# A helical minibinder against a DUF1367 family protein

The surface that the binder covers on this DUF1367 family protein consists of two helical stretches and their adjoining loops, where hydrophobic side chains lie among acidic and polar ones. The 67-residue minibinder meets it with two helices. All structures and outcomes described here are computed, and none has been tested in the laboratory.

Target sequence: MSEITLVKMHPTAIPEADRAAARRVLFGMVDGLGEKGKSQWRRFVNGLMRLEPGEMVEIRTHKERIGWYHRKHMALEQAVFESQEKFEEFESFRTWLKVGSGYVDWHPGPKGGVIPVPRSLSYSKLEQGDMEQVHTEMVKFLRTEHAGRTLWRHLNPLQRIDMVETILAGFNE

Starting design: RDRRDIRRAFDRFRRRFRRFYRRYRRSGDRSAFSEFILRLFIRRGRYLLEGLGRDLSDDEVFRALLR

Folding the sequences together gives this model.
Amino acid sequence: MSEITLVKMHPTAIPEADRAAARRVLFGMVDGLGEKGKSQWRRFVNGLMRLEPGEMVEIRTHKERIGWYHRKHMALEQAVFESQEKFEEFESFRTWLKVGSGYVDWHPGPKGGVIPVPRSLSYSKLEQGDMEQVHTEMVKFLRTEHAGRTLWRHLNPLQRIDMVETILAGFNE
Amino acid sequence: RDRRDIRRAFDRFRRRFRRFYRRYRRSGDRSAFSEFILRLFIRRGRYLLEGLGRDLSDDEVFRALLR
Repeated sequence: MSEITLVKMHPTAIPEADRAAARRVLFGMVDGLGEKGKSQWRRFVNGLMRLEPGEMVEIRTHKERIGWYHRKHMALEQAVFESQEKFEEFESFRTWLKVGSGYVDWHPGPKGGVIPVPRSLSYSKLEQGDMEQVHTEMVKFLRTEHAGRTLWRHLNPLQRIDMVETILAGFNE
Repeated sequence: RDRRDIRRAFDRFRRRFRRFYRRYRRSGDRSAFSEFILRLFIRRGRYLLEGLGRDLSDDEVFRALLR
């Protein structure tokens, strides 16, 4: 999430022709999605045009820049889950994957020490750089001999390598 | 023996495949991703059957999974 604070500068009068041109460009190049979005966009632009010198506007933005990357990652997880024999439920597989790749918080354990607790993997809470790092660590973990033995216990080592590399190749990894 | 264990694994895998395939057929989903998943089922099925001493084509593996 990005937050931007805009301020109306000390006044330089803007000619009406320039205001009209700016409105034509803004409304012609970018619009809201659907009737509600179009109304919100018009209200926002008109509000900017009505600011008095010294007035401030806060803008909070969510840009869905990493949606394709999150979808790629989730599709990779699903492909591994569908092809493996150890886990019957996706959430059990995903917990194992998080722990194995180190995507955890460390909490006090009931017998002392610490235990790993998987973190939430929420698109709305991860920046693209963080998601890329999570993805990279999980891919690295999936390539380990331990992961292969867990996911495909009944396959030989060469077959396990073929399974994981076939899946990863489908996602350009 | 490993072969009995592999047979049980294949039977569990076959049941899982049939659940996936029923969804795949009902949805009408012929996306590249769904086709990729189908190929992964066949590839793993082939490896399990190789462990049981069977060398089958993709079509034969597919039919064995559907039984």

Every target residue named below is numbered 75 or above; lower numbers belong to the binder. Each trial alters the best design so far and is compared with it.

## The face of the second helix

The first trial changes Arg43 to Ser. The arginine forms a salt bridge with the target's Asp162, hydrogen-bonds to Thr166 and lies against Met163. The variant ranks far lower, with no reliable placement on the target. Serine lacks both the reach and the charge for these interactions, which probably anchor the helix.

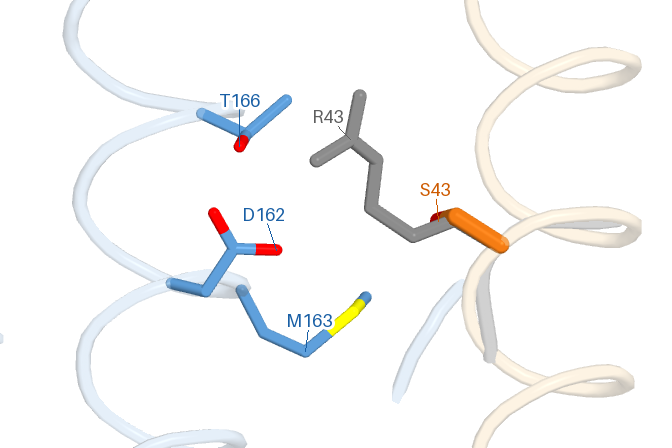
Arg43 to Ser, overlaid on the earlier pose beside Asp162, Met163 and Thr166, with the old side chain gray, the new one orange and target residues blue. Each close-up shows one of several predicted models, with close polar atoms joined by dashes; the description keeps to bonds found in a majority of the models.

Phe33, near the start of the same helix, rests on Ala75 and Gln78. Changing Phe33 to Leu is expected to help, and the variant becomes the best design so far. Leucine keeps only the Ala75 contact, while the binder's Phe36 gains Ala79. A smaller hydrophobic group may let this end of the helix settle more comfortably.

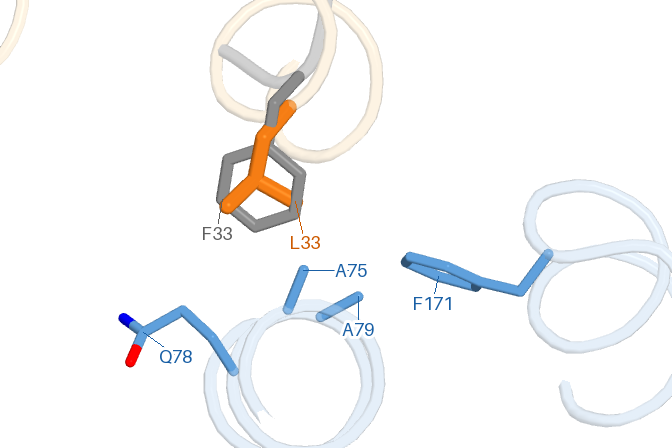
Phe33 to Leu, with Ala75, Gln78, Ala79 and Phe171.

The next trial combines Leu40 to Ile with Tyr47 to Arg. Leu40 sits on Ala79, Ser83 and Ile167; Tyr47 covers Leu155, Gln159 and Met163 and hydrogen-bonds to Asp162. The pair ranks far lower and yields no dependable pose. Arginine may be a poor substitute for a ring on this largely hydrophobic patch, but the trial cannot separate the two changes.

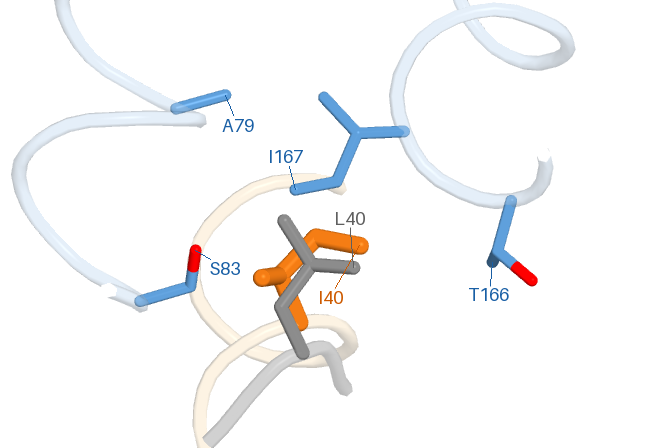
Leu40 to Ile, with Ala79, Ser83, Thr166 and Ile167.

Leu48 touches the target's Leu155. With Leu48 changed to Ala, the ranking is essentially unchanged, and leucine stays. Alanine makes no lasting contact, which suggests that this hydrophobic pairing contributes little.

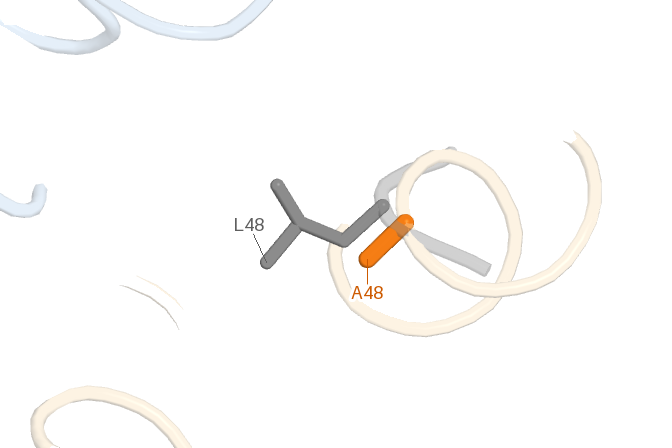
Leu48 to Ala, with the old binder overlaid on the new pose and no target residue close enough to draw.

Phe41 to Met replaces a ring that lies against Glu82. This design ranks higher and is carried forward. Methionine retains Glu82 as its partner; Phe20 now reaches that glutamate too, and Leu40 reaches Thr166. Leu40 loses Ser83, Phe36 loses Ala79, and Arg16 gives up its hydrogen bond to the Phe81 backbone. A flexible chain may fit beside the glutamate more easily, although this mixed exchange offers no clear explanation.

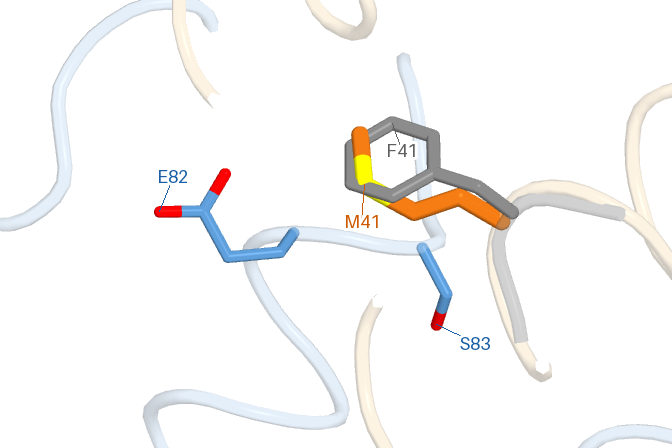
Phe41 to Met, with Glu82 and Ser83.

## The loops, the first helix and the central contacts

Arg54 to Glu reverses a charge in a binder loop that has no stable contact with the target. The variant ranks about level and is not retained. Glutamate finds no partner either. Ile6 loses His154 and Glu50 loses its hydrogen bond to Gln159, apparently at little cost.

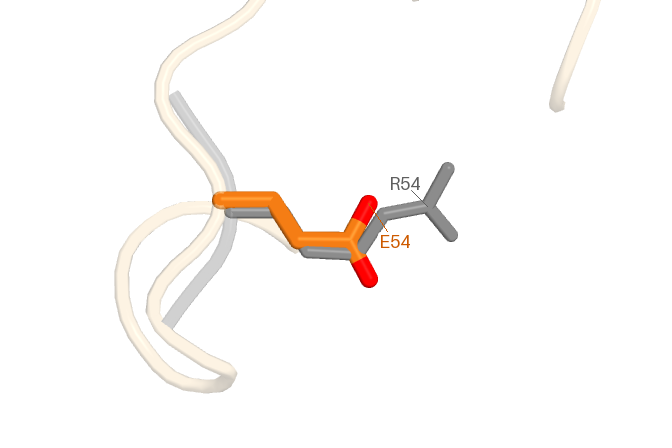
Arg54 to Glu, with no target residue near enough to be shown.

Ala9 to Leu and Phe36 to Ile are tried together. Ala9, on the first helix, faces His154, while Phe36 spreads over Ile167, Gly170 and Phe171. The combination is expected to hurt greatly, and the binder has no well-defined position. Leucine could crowd the histidine, or isoleucine could fit badly where the ring lay; neither effect is isolated.

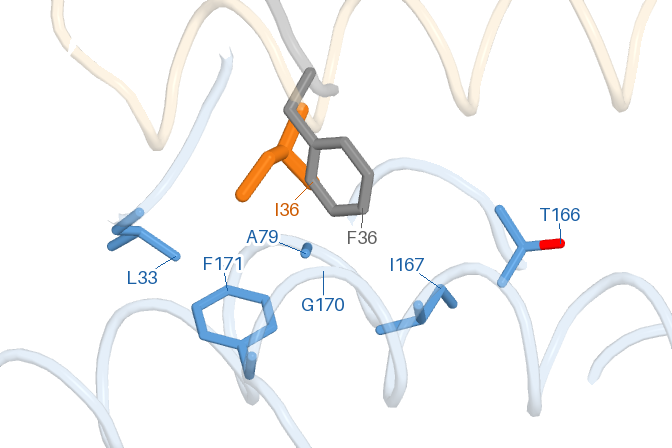
Phe36 to Ile, with Ala79, Thr166, Ile167, Gly170 and Phe171.

Another trial pairs Arg1 to Asn with Arg44 to Val. The terminal Arg1 has no regular partner, whereas Arg44 forms a salt bridge with Glu85 and lies against Trp152 and Met163. The result ranks higher, and both changes are kept.

Asn1 remains free of the target. Val44 holds Trp152 and Met163 and adds Ser83, Leu40 gains Met163, and Arg16 recovers its bond to Phe81. The Glu85 salt bridges from positions 44 and 12 disappear, as do the links from Asp5 to Arg153 and His154. A compact residue at 44 plausibly allows closer seating that outweighs these losses, though Asn1 may share the credit.

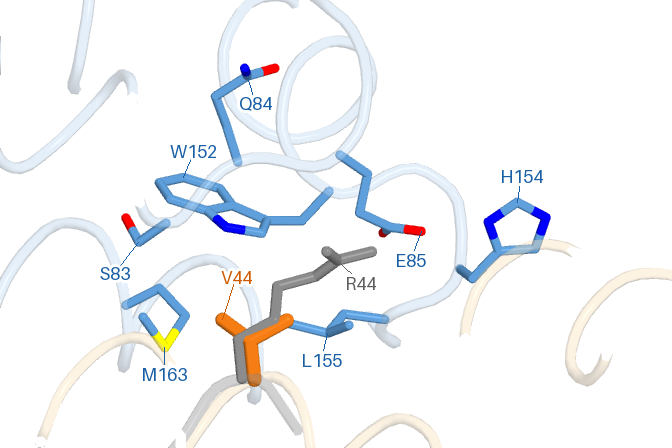
Arg44 to Val, with Ser83, Glu85, Trp152 and Met163 among the surrounding residues.

Leu40 now lies on Met163 and Ile167, and Met41 on Glu82. Changing Leu40 to Phe and Met41 to Arg gives a design that ranks far lower, without a trustworthy pose. The ring may be too bulky for the centre of the interface, or arginine may disturb the packing despite the nearby negative charge. Either could be responsible.

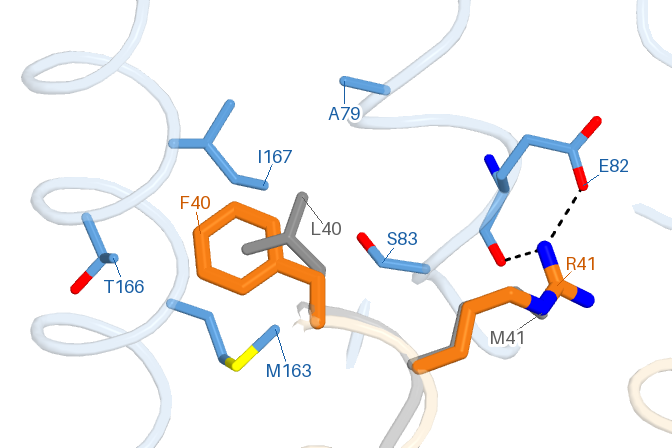
Leu40 to Phe and Met41 to Arg, with Ala79, Glu82, Ser83, Met163, Thr166 and Ile167.

Asp5 to Tyr and Ala9 to Met enlarge two residues by His154, which Asp5 only grazes and Ala9 contacts directly. Together they are expected to hurt badly. Met9 still meets the histidine and Tyr5 finds no steady partner, but the binder shifts: Phe13 leaves Ser83, Val44 leaves Trp152, and Leu48 leaves Leu155. Both trials that enlarge Ala9 rank far lower, hinting at limited room, though each includes a second change.

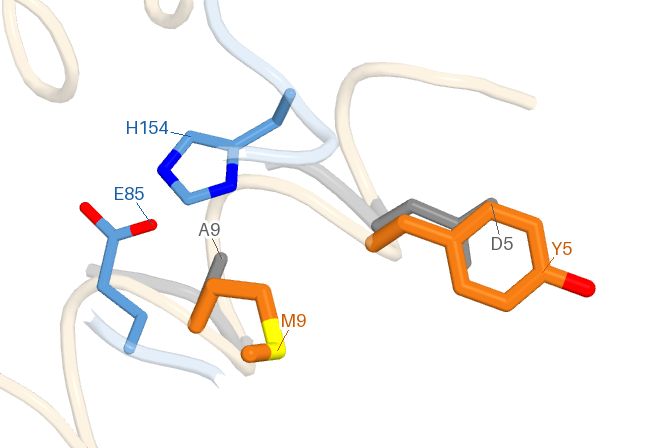
Asp5 to Tyr and Ala9 to Met, with Glu85 and His154.

Leu40 to Ile returns on its own, at the position touching Met163 and Ile167. It ranks about the same, so leucine remains. Isoleucine keeps Ile167 and trades Met163 for Ser83, while Phe36 gains Phe171 and Met41 gains Ser83. This tolerance points to Tyr47 to Arg as the likelier problem in the earlier pair, although the surrounding design has since changed.

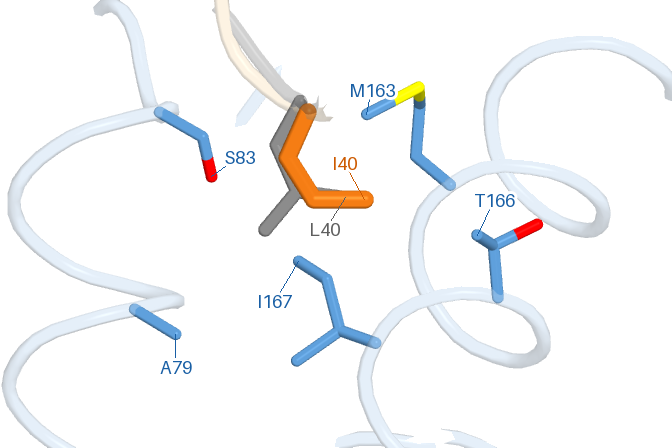
Leu40 to Ile, with Ala79, Ser83, Met163, Thr166 and Ile167.

Tyr47 to Val removes the ring lying across Leu155, Gln159 and Met163, along with the hydrogen bond to Asp162. This single change ranks far lower and leaves the pose undetermined. Valine is hydrophobic but short, and arginine was long but lacked a ring, so the site probably favors tyrosine's broad face together with its hydroxyl.

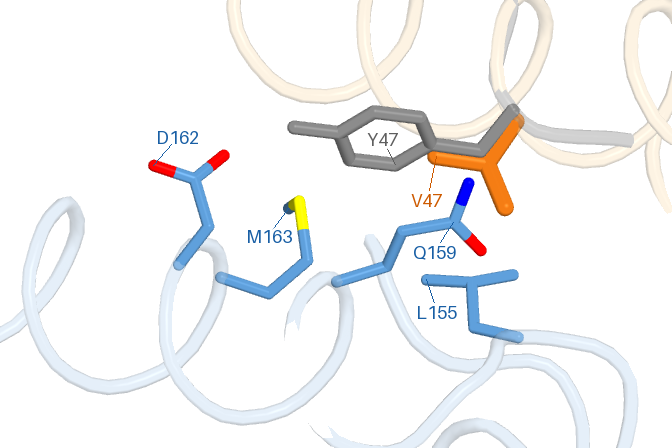
Tyr47 to Val, overlaid on the earlier pose, with Leu155, Gln159, Asp162 and Met163.

## The acidic loop and the neighboring helical surface

Arg19, on the first helix, only brushes Glu88. Changing Arg19 to Gln is expected neither to help nor to hurt, and it is set aside. Glutamine has no persistent contact, and Arg16 loses its bond to the Phe87 backbone. The glancing charge pair seems dispensable.

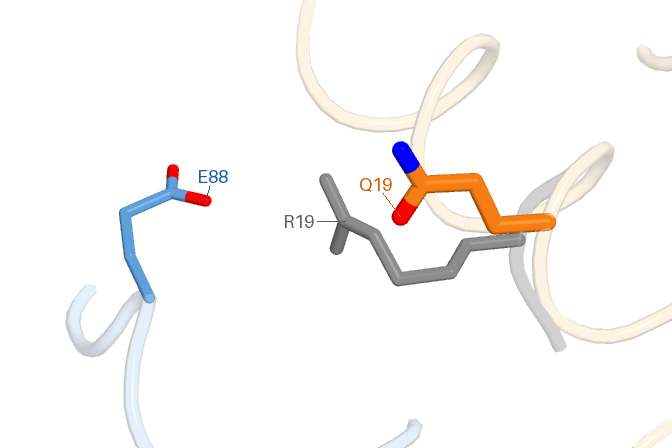
Arg19 to Gln, with Glu88.

Phe20 to Tyr adds a hydroxyl to a ring resting on Glu82. The ranking hardly moves, and phenylalanine is retained. Tyrosine makes the same contact with no new hydrogen bond, so the shared ring presumably does the work.

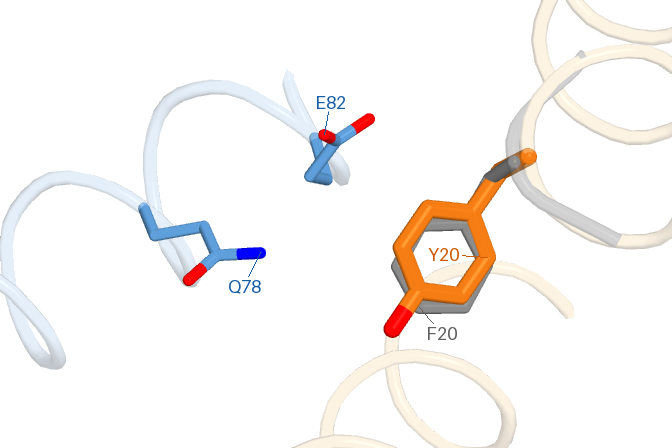
Phe20 to Tyr, with Gln78 and Glu82.

Phe36 at this stage covers Thr166, Ile167 and Gly170. Changing Phe36 to Asn leaves the design ranked about level, and is not adopted. Asparagine makes no steady contact, while Leu40 picks up Thr166. The ring thus appears nonessential. That casts more suspicion on Ala9 to Leu in the earlier pair, without clearing isoleucine at 36.

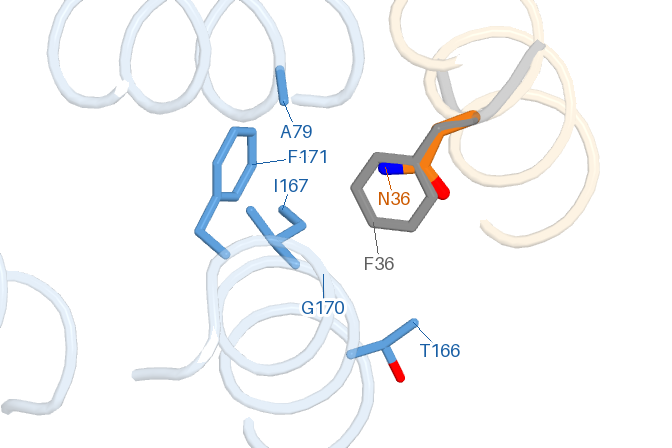
Phe36 to Asn, with Ala79, Thr166, Ile167, Gly170 and Phe171.

Leu33 to Ile alters the branching of the side chain on Ala75. The two designs rank alike, and leucine stays. Isoleucine keeps Ala75 and also reaches Phe171, suggesting that either medium-sized aliphatic residue suits this spot.

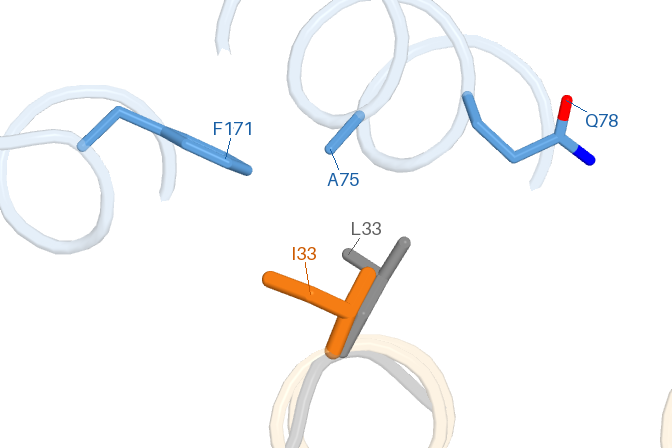
Leu33 to Ile, with Ala75, Gln78 and Phe171.

Val44 to Ser puts a polar group where valine meets Ser83, Trp152 and Met163. Its expected effect is neutral, and valine is kept. Serine loses Trp152 but retains Met163 and hydrogen-bonds to the Ser83 backbone; Phe13 gains Gln84, and Leu40 loses Met163. Small size may therefore matter more here than hydrophobicity.

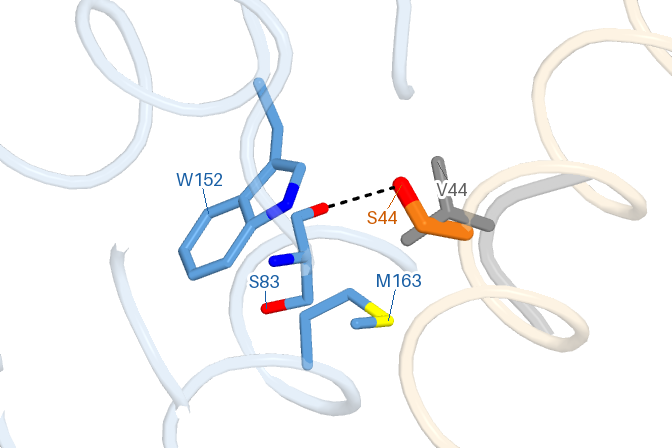
Val44 to Ser, with Ser83, Trp152 and Met163.

## The interface as a whole

The best design overall carries Arg1 to Asn, Phe33 to Leu, Phe41 to Met and Arg44 to Val. It ranks far higher than the starting design, and its interface is predicted with confidence.

Final design: NDRRDIRRAFDRFRRRFRRFYRRYRRSGDRSALSEFILRLMIRVGRYLLEGLGRDLSDDEVFRALLR

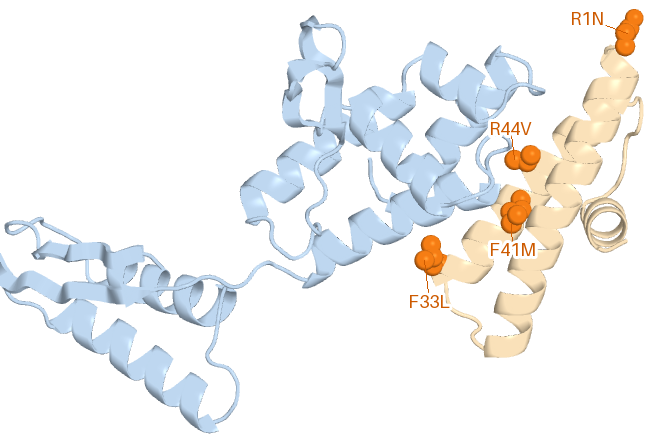
The final complex, with the target pale blue, the binder pale orange and the side chains that differ from the start as orange spheres.

The predictions favor a binder anchored around the target's Asp162 and Met163. Arg43 supplies a long, positive side chain for Asp162 and Thr166, and Tyr47 supplies a ring and hydroxyl spanning Leu155 to Met163. Around these anchors, modest side chains fare well: leucine or isoleucine at 33 and 40, methionine at 41, and valine or serine at 44. On the first helix, Arg16 bonds to the backbone of Phe81, Gln84 and Phe87, and Arg23 pairs with Glu82, though neither is tested by a change. Position 20 accepts phenylalanine or tyrosine, and positions 19, 36, 48 and 54 tolerate the substitutions tried.

The clearest thing to avoid is shortening Arg43 or Tyr47. Added bulk near His154 at positions 5 and 9, and phenylalanine at 40 with arginine at 41, are also disfavored, although that evidence comes only from paired changes.